# Designing a minibinder for a Colletotrichum nitrate assimilation regulatory protein

The target was the nitrate assimilation regulatory protein from Colletotrichum.

Target sequence: MCGLTARYLASGDQGRLKQATRWIQEAEMQLFMRLSEPSLSDIEALMLTTLDHIMARRFSKMLISACLAARLAYMMRLNYEDGRHGFLMQERRRRLMWAIFTLDTLYSSGRAEFTGCSKETIHLQLPCNERSFTLDIPVMTEPLSPPEISTTSDLGLMAYNIRVLDIRDRIQR

Starting binder: MRLVAFSVRDDRYILFVIFLSDDGRYILFVFIQDDDDDDSGKFKAYMADIDKDDVEELYRSGFDFDEVIEVLKRKKGVRKKN

A model of the two together, with the target as the first chain:
């Protein structure tokens, strides 16, 4: 996974884009070779390949890779808070899980047969503000459907946009 | 490669994503609803290398559409609707 970026930086502007596409395709192939033992970086690479499929209008491949990302995220229990990780690693895991949810919600268009990731399975607080993430300052936020006790002062832009997306998804259904 | 920002804007674009590469470079993806399209999946898509100052500028603006477009225009190698 990490070799993709090093090759990209060696190219010019047009060549960088073509090189990045080739590296994304190679990463996808290598991921399929080891699906039973994914890493967090593998799921991040899947998100990257999903975005590339969207850019190229390859919607069938996009749906498959997004669905696979969700399945691997559940297999790794990214949908649960895990105190064994430091704050930064757990926030990285949170952001990845919420990103997978966002893509799934956006591209399911309210159709249950396309839903690979439902909010009821995500037992995570919303992403923290960007300052806390950048500075590795542990903060506590709230779940997407908060109980009455949660505080919201540390929410970031991602969290507010996830709330807006959820409200729209409920209205459209 | 590490995902650092991911969000959706309803007014003018579908989503944006920022990754941080292991060598410290940021990659921005932006997917924008086509103005001529009322309800289909048509959109314009962009990918660009950006730097840390660009990321901070985007955060300060709340990822305002005009600011995102300005950042994309300043960058070479933007991948347009292919």
């Amino acid at each position: 996974m990490c070799g993709l970026t090093a090759r990209y930086l060696a190219s010019g502007d047009q060549g960088r884009l073509k090189q990045a596409t080739r590296w994304i395709q190679e990463a996808e192939m290598q991921l399929f070779m080891r699906l039973s033992e994914p890493s967090l970086s593998d799921i991040e690479a899947l998100m990257l390949t999903t975005l590339d499929h969207i850019m190229a209008r390859r919607f069938s491949k996009m749906l498959i890779s997004a669905c696979l990302a969700a399945r691997l995220a559940y297999m790794m229990r990214l949908n649960y808070e895990d105190g064994r990780h430091g704050f930064l690693m757990q926030e990285r895991r949170r952001r990845l899980m919420w990103a997978i949810f966002t893509l799934d919600t956006l591209y399911s268009s309210g159709r249950a047969e396309f839903t690979g990731c439902s909010k009821e399975t995500i037992h995570l607080q919303l992403p923290c503000n960007e300052r806390s993430f950048t500075l590795d300052i542990p903060v506590m936020t709230e779940p997407l459907s908060p109980p009455e006790i949660s505080t919201t002062s540390d929410l970031g832009l991602m969290a507010y946009n996830i709330r807006v997306l959820d409200i729209r998804d409920r209205i459209q259904r | 490669m590490r995902l650092v920002a991911f969000s959706v804007r309803d007014d003018r674009y579908i989503l944006f994503v920022i990754f941080l590469s292991d060598d410290g470079r940021y990659i921005l993806f932006v997917f924008i609803q086509d103005d001529d399209d009322d309800d289909s999946g048509k959109f314009k898509a962009y990918m660009a290398d950006i730097d840390k100052d660009d990321v901070e500028e985007l955060y300060r603006s709340g990822f305002d559409f005009d600011e995102v477009i300005e950042v994309l225009k300043r960058k070479k190698g933007v991948r347009k609707k292919n």

All structures and binding changes described here are computational predictions, not experimental observations.

## Step 1: R2E + F6L + D10G + F29H

This combination ranked far lower than the starting binder, and no reliable bound structure emerged. It altered several contacts with the target: Arg2 against Arg92, Phe6 against Ala99, Thr102 and Met158, Asp10's salt bridge to Arg168, and Phe29 against Leu48, Leu51 and Met55. No single change could be blamed.

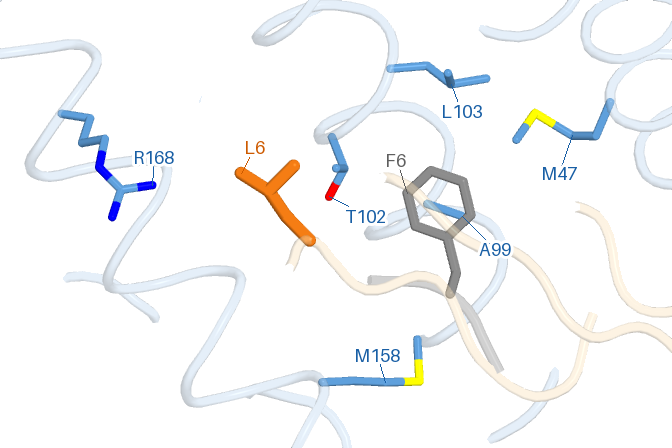
F6L laid onto the earlier pose near the target's Ala99, Thr102 and Met158, with the old side chain gray, the new one orange and target residues blue. Only one of the repeated predictions is pictured each time, with dashes for its possible hydrogen bonds; the text goes by what most predictions agree on, which may be fewer bonds.

## Step 2: F29L

F29L alone also ranked far lower, leaving the binder's placement uncertain. Phe29, on the third strand, had covered the target's Leu48, Leu51 and Met55. Leucine is hydrophobic too, so this patch probably needed the reach and broad face of the ring.

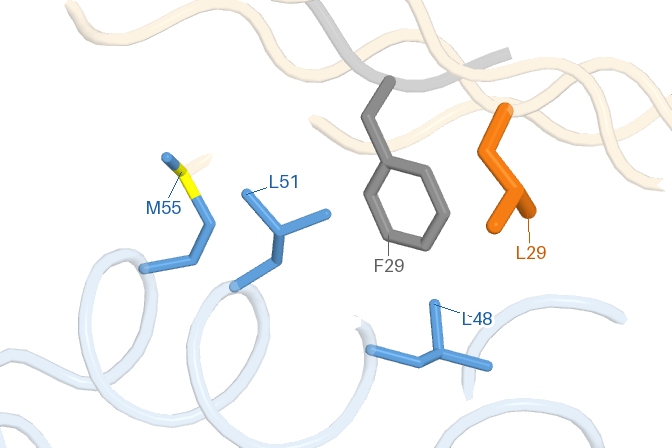
F29L beside the target's Leu48, Leu51 and Met55.

## Step 3: R25S + Y59R

The pair ranked higher and became the parent sequence. On the binder's helix, Tyr59 had hydrogen-bonded to the target's Glu130, whereas Arg59 formed a salt bridge with it. Ser25 only grazed the target's Arg16. The binder also shifted, bringing its Leu3 against Met47 and its Tyr13 against Arg168. The charge pairing was a plausible benefit, though neither change was tested alone.

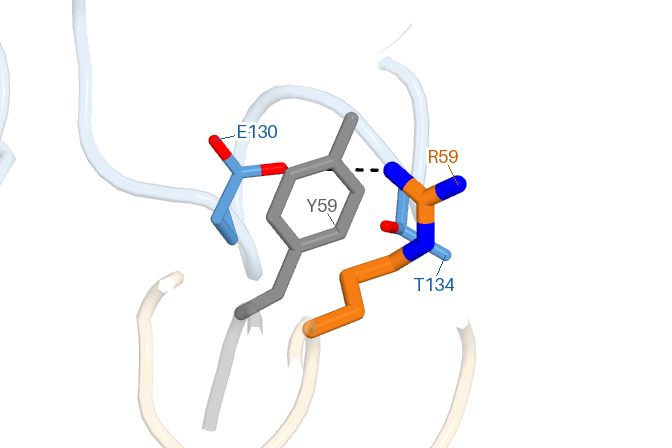
Y59R near the target's Glu130 and Thr134, with the old binder laid onto the new pose.

## Step 4: M47K

M47K ranked higher still and was carried forward. The binder's Met47, on the fourth strand, had rested against the target's Arg16 and Met55. Lysine kept the Met55 contact and added a salt bridge to Asp52, while the binder's Phe29 also reached Asp52. A long carbon chain with a positive tip seemed well suited to a spot where hydrophobic and acidic surfaces met.

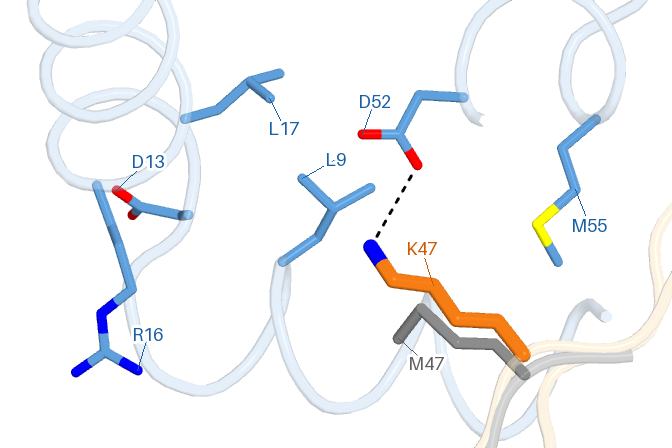
M47K with the target's Arg16, Asp52 and Met55.

## Step 5: Y13G

With Y13G, the design ranked far lower than the parent sequence and had no dependable pose. Tyr13 had only brushed the target's Arg168, so its contacts did not explain the drop. Glycine's flexibility may have unsettled the binder's second strand.

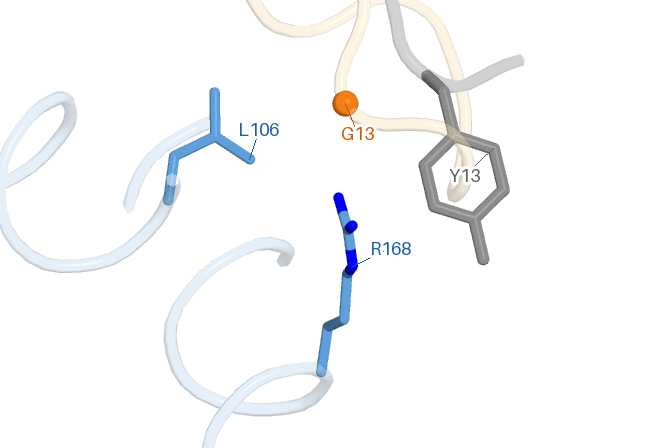
Y13G near the target's Leu106 and Arg168.

## Step 6: K47N

Asparagine at binder position 47 ranked lower than lysine. It still touched the target's Met55, but the salt bridge to Asp52 disappeared and the pose moved. Being shorter and neutral, asparagine presumably could not replace the charge pairing.

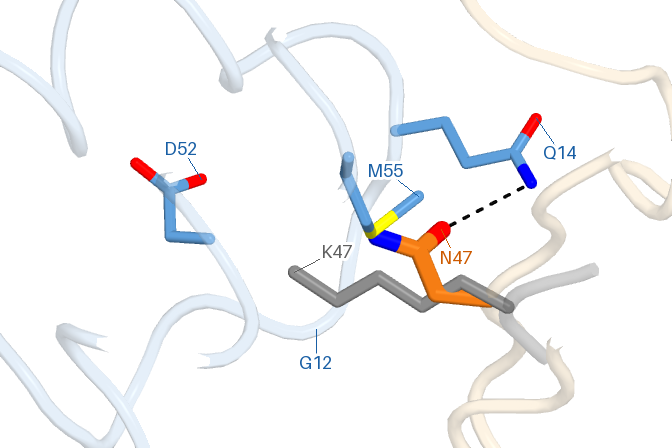
K47N beside the target's Asp52 and Met55.

## Step 7: V8A + D10V + D11E + I14D

These changes ranked higher together and formed the new parent sequence. In the binder's loop, Asp10 had contacted the target's Val164 and Arg168, while Val10 lay against Val164 and Leu165, a more natural match for those hydrophobic side chains. Ala8 retained Val8's contact with Leu106 but gave up Thr102 and Leu165.

Glu11 and Asp14 made only glancing contacts, and the binder's Tyr13 gained a hydrogen bond to the target's Gln172. The improvement could not be assigned to any one change.

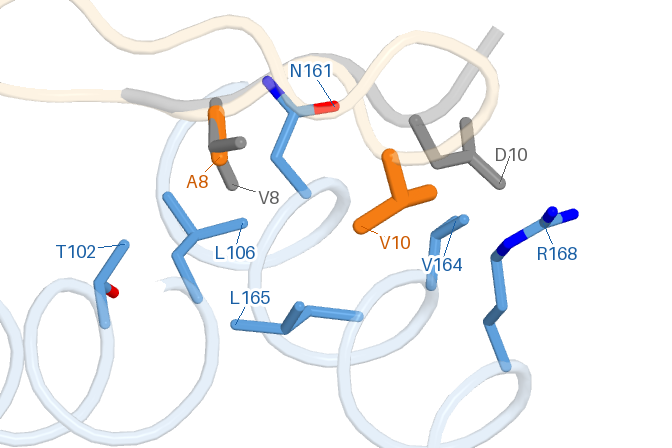
V8A and D10V near the target's Leu106, Val164, Leu165 and Arg168.

## Step 8: D14V + G41Q + F63L + R79Y

The result ranked about level with the parent sequence, which was kept. The binder's Leu63 lay against the target's Glu130 as Phe63 had, and the other changed positions had little or no target contact before or after. A few contacts elsewhere lapsed, including Tyr13's hydrogen bond to the target's Gln172, without an evident net cost.

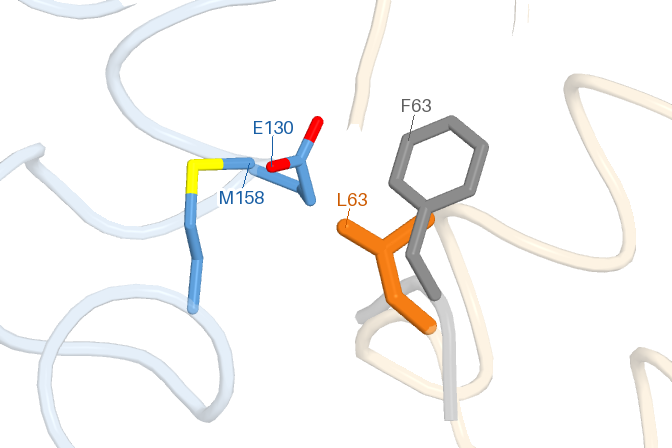
F63L near the target's Glu130 and Met158.

## Step 9: R2H + K47M

This pair ranked lower. Histidine removed the like-charge pairing between the binder's Arg2 and the target's Arg92, but Met47 could not form the salt bridge to Asp52. In the shifted pose, the binder's Asp49 paired with the target's Arg16, while its Arg59 came close to the similarly charged Arg95. The outcome fitted the earlier preference for lysine at position 47.

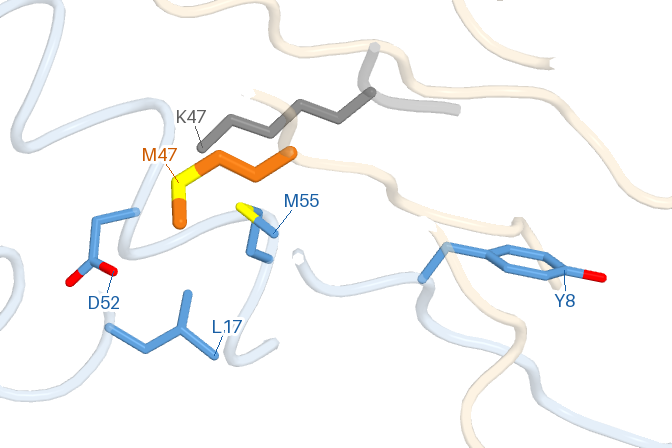
K47M with the target's Leu17, Asp52 and Met55.

## Step 10: L3F + F6T + F43L + Y46F

The variant ranked lower than the parent sequence. Phe3 touched more of the target than Leu3 had, adding Met47, Arg95 and Ala99. However, Phe6 had nestled among the target's Arg95, Trp98, Ala99, Thr102, Met158 and Ile162, and Thr6 reached only Ala99.

Leu43 kept its backbone hydrogen bond to the target's Arg57 but lost the packing against Ile54, Arg57 and Phe59. Binder position 46 stayed marginal, and Lys47 lost its salt bridge. These losses probably outweighed the gains.

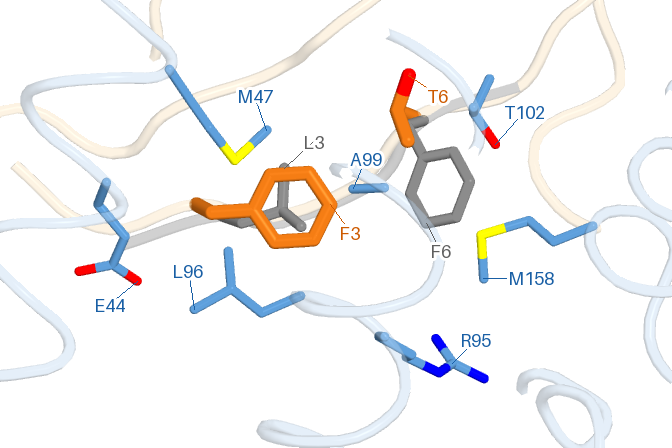
L3F and F6T among the target's Glu44, Met47, Arg95, Ala99 and Met158.

## Step 11: F29I + A45W + G62I + N82Y

This set ranked far lower. Of the target residues under Phe29, Ile29 held only Met55, letting go of Leu48, Leu51 and Asp52. The bulky Trp45 reached just Met55, as alanine had. Ile62 met the target's Glu130, and Tyr82 remained peripheral. The pose shifted as well, although the reduced coverage at position 29 was a likely contributor, given F29L.

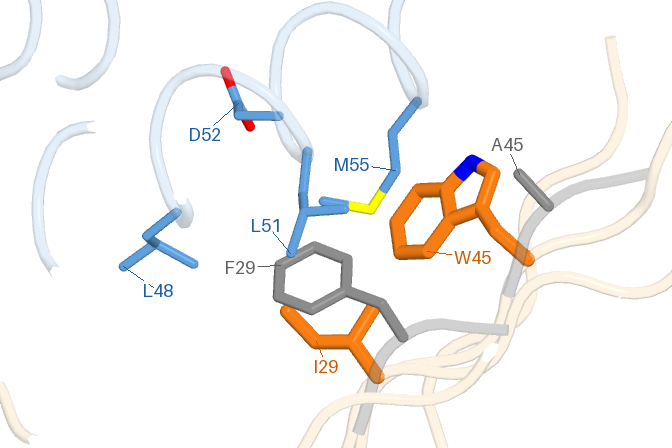
F29I and A45W beside the target's Leu48, Leu51, Asp52 and Met55.

## Step 12: M1F + F6A + A8R + F63S

These changes ranked far lower, with no trustworthy complex to inspect. F6A removed the binder's ring from the pocket around the target's Trp98 and Met158, and A8R put a long, charged side chain where alanine had touched Leu106. Either could have hurt, as could altering Met1 against the target's Glu44 and Leu48, or Phe63 against Glu130.

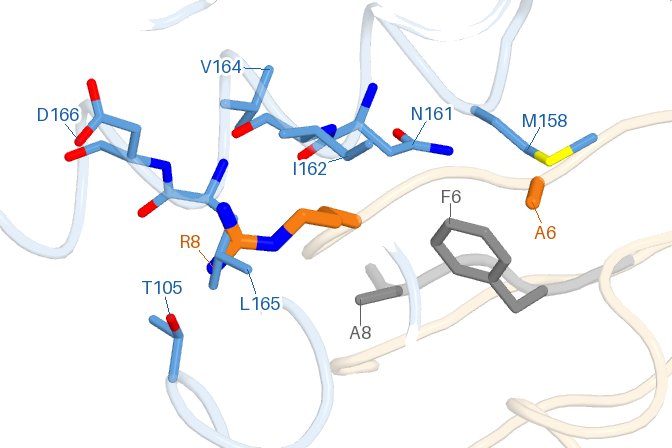
F6A and A8R laid onto the earlier pose near the target's Met158, Ile162 and Leu165.

## Step 13: R2M + F6Y + V10L + F19Y

Together these ranked far lower. The binder's Tyr6 and Tyr19 both hydrogen-bonded to the target's backbone, but the pose moved. Tyr6 lost Phe6's contacts with Thr102 and Ile162, and Tyr19 lost Phe19's with Met47 and Leu51. Met2 settled against the target's Arg92, while Leu10 traded Leu165 for Asn161 and a backbone hydrogen bond to Arg168. Hydroxyl groups may have been poor fits for surfaces that suited plain rings.

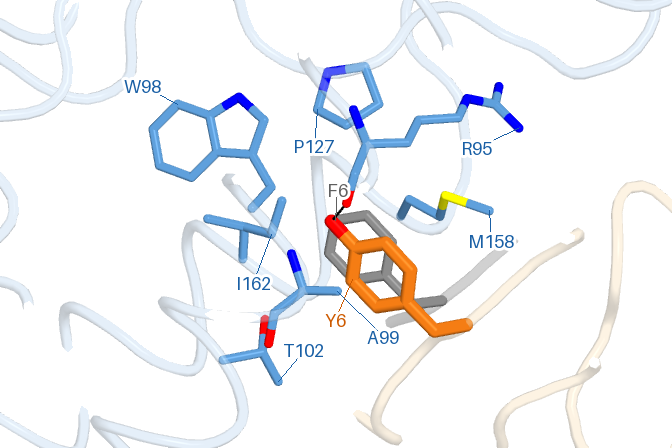
F6Y among the target's Arg95, Trp98, Ala99 and Met158.

## Step 14: F19W + F31L + F43Y + G62L

The design ranked far lower and could not be placed with confidence. Phe19, Phe31 and Phe43 had lined the target's surface from Met47 to Phe59, whereas Gly62 had hardly touched Glu130 and Leu157. Reshaping those rings at once probably spoiled the fit, but their separate effects remained unknown.

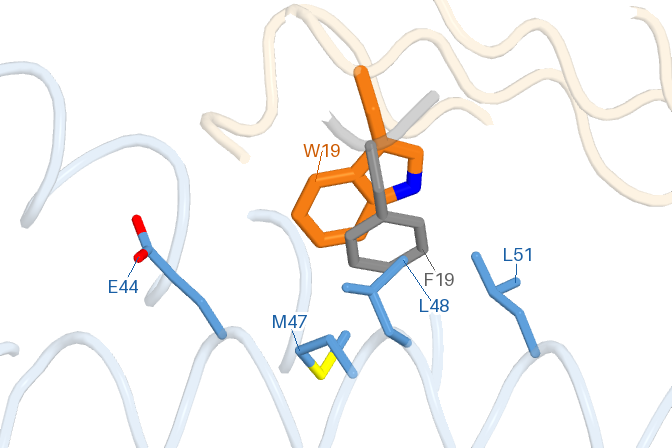
F19W near the target's Glu44, Met47, Leu48 and Leu51.

## Step 15: Y13R + F19Y + F29V + A45G

This combination ranked far lower than the parent sequence. The binder's Val29 and Gly45 only skimmed the patch around the target's Met55 that Phe29 and Ala45 had covered. Tyr19 again bonded to the target's backbone and lost Met47. Arg13 traded the Gln172 hydrogen bond for one to Leu106's backbone, but sat near the target's positive Arg168. Thinner packing and repulsion were both plausible costs.

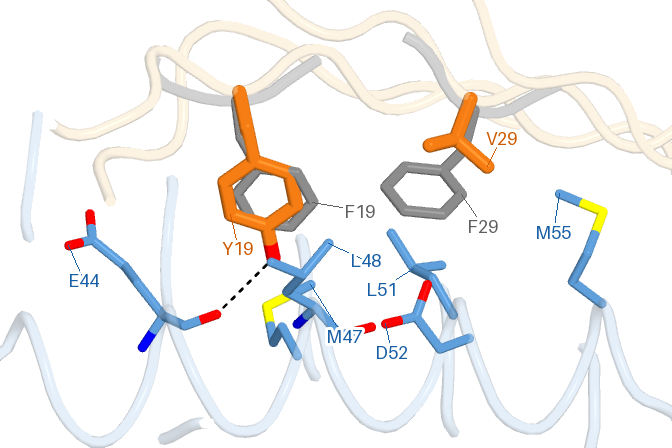
F19Y and F29V beside the target's Glu44, Leu48, Leu51 and Met55.

## Step 16: V10A + Y13F + R59A + K81L

The variant ranked lower. Ala59 gave up the salt bridge to the target's Glu130, and Phe13 lacked the hydroxyl that had bonded to Gln172, though it gained contact with Arg168. Ala10 lost the target's Leu165 but made a backbone hydrogen bond to Arg168. Leu81 touched Met55 as Lys81 had. The lost interactions offered a likely explanation, without singling out one change.

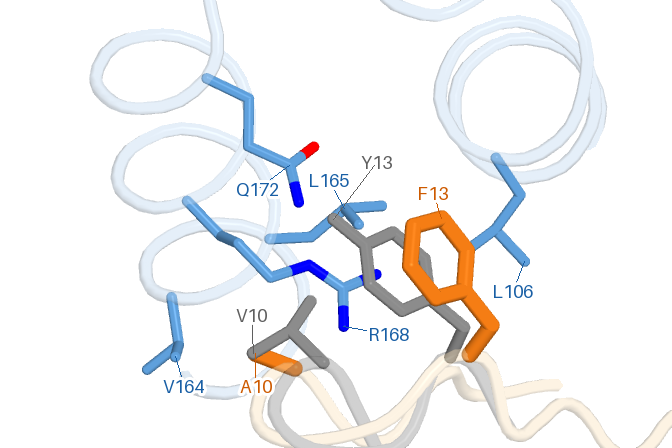
V10A and Y13F near the target's Leu106, Val164, Leu165, Arg168 and Gln172.

## The final design

The best design came from step 7 and carried V8A + D10V + D11E + I14D + R25S + M47K + Y59R. It ranked far higher than the starting binder, with a confidently predicted interface.

Final sequence: MRLVAFSARVERYDLFVIFLSDDGSYILFVFIQDDDDDDSGKFKAYKADIDKDDVEELRRSGFDFDEVIEVLKRKKGVRKKN

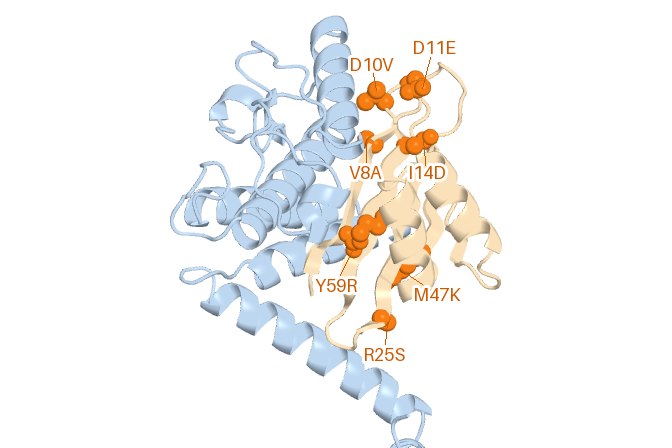
The final complex, with the target pale blue, the binder pale orange and side chains that differ from the start as orange spheres.

## What this target wants from a binder

The predictions favored a sheet of hydrophobic side chains laid against the target's helices. The binder's Phe19, Phe29, Phe31 and Phe43 covered the surface running from the target's Met47 to Phe59, and Phe6 filled the pocket around Trp98, Ala99 and Met158. Every variant that replaced one of these phenylalanines ranked lower, although only Phe29 was tested alone.

Around that core, the predictions favored positive side chains facing the target's acids: Lys47 at Asp52 and, on less direct evidence, Arg59 at Glu130. They also favored keeping Tyr13 near the target's Leu106 and Gln172, while Ala8 and Val10 formed part of a beneficial set beside Leu106, Val164 and Leu165.

The clearest changes to avoid, according to the predictions, were a smaller side chain at binder position 29, glycine at 13 and a neutral residue at 47. Variants that added hydrogen bonds while giving up hydrophobic packing also ranked lower.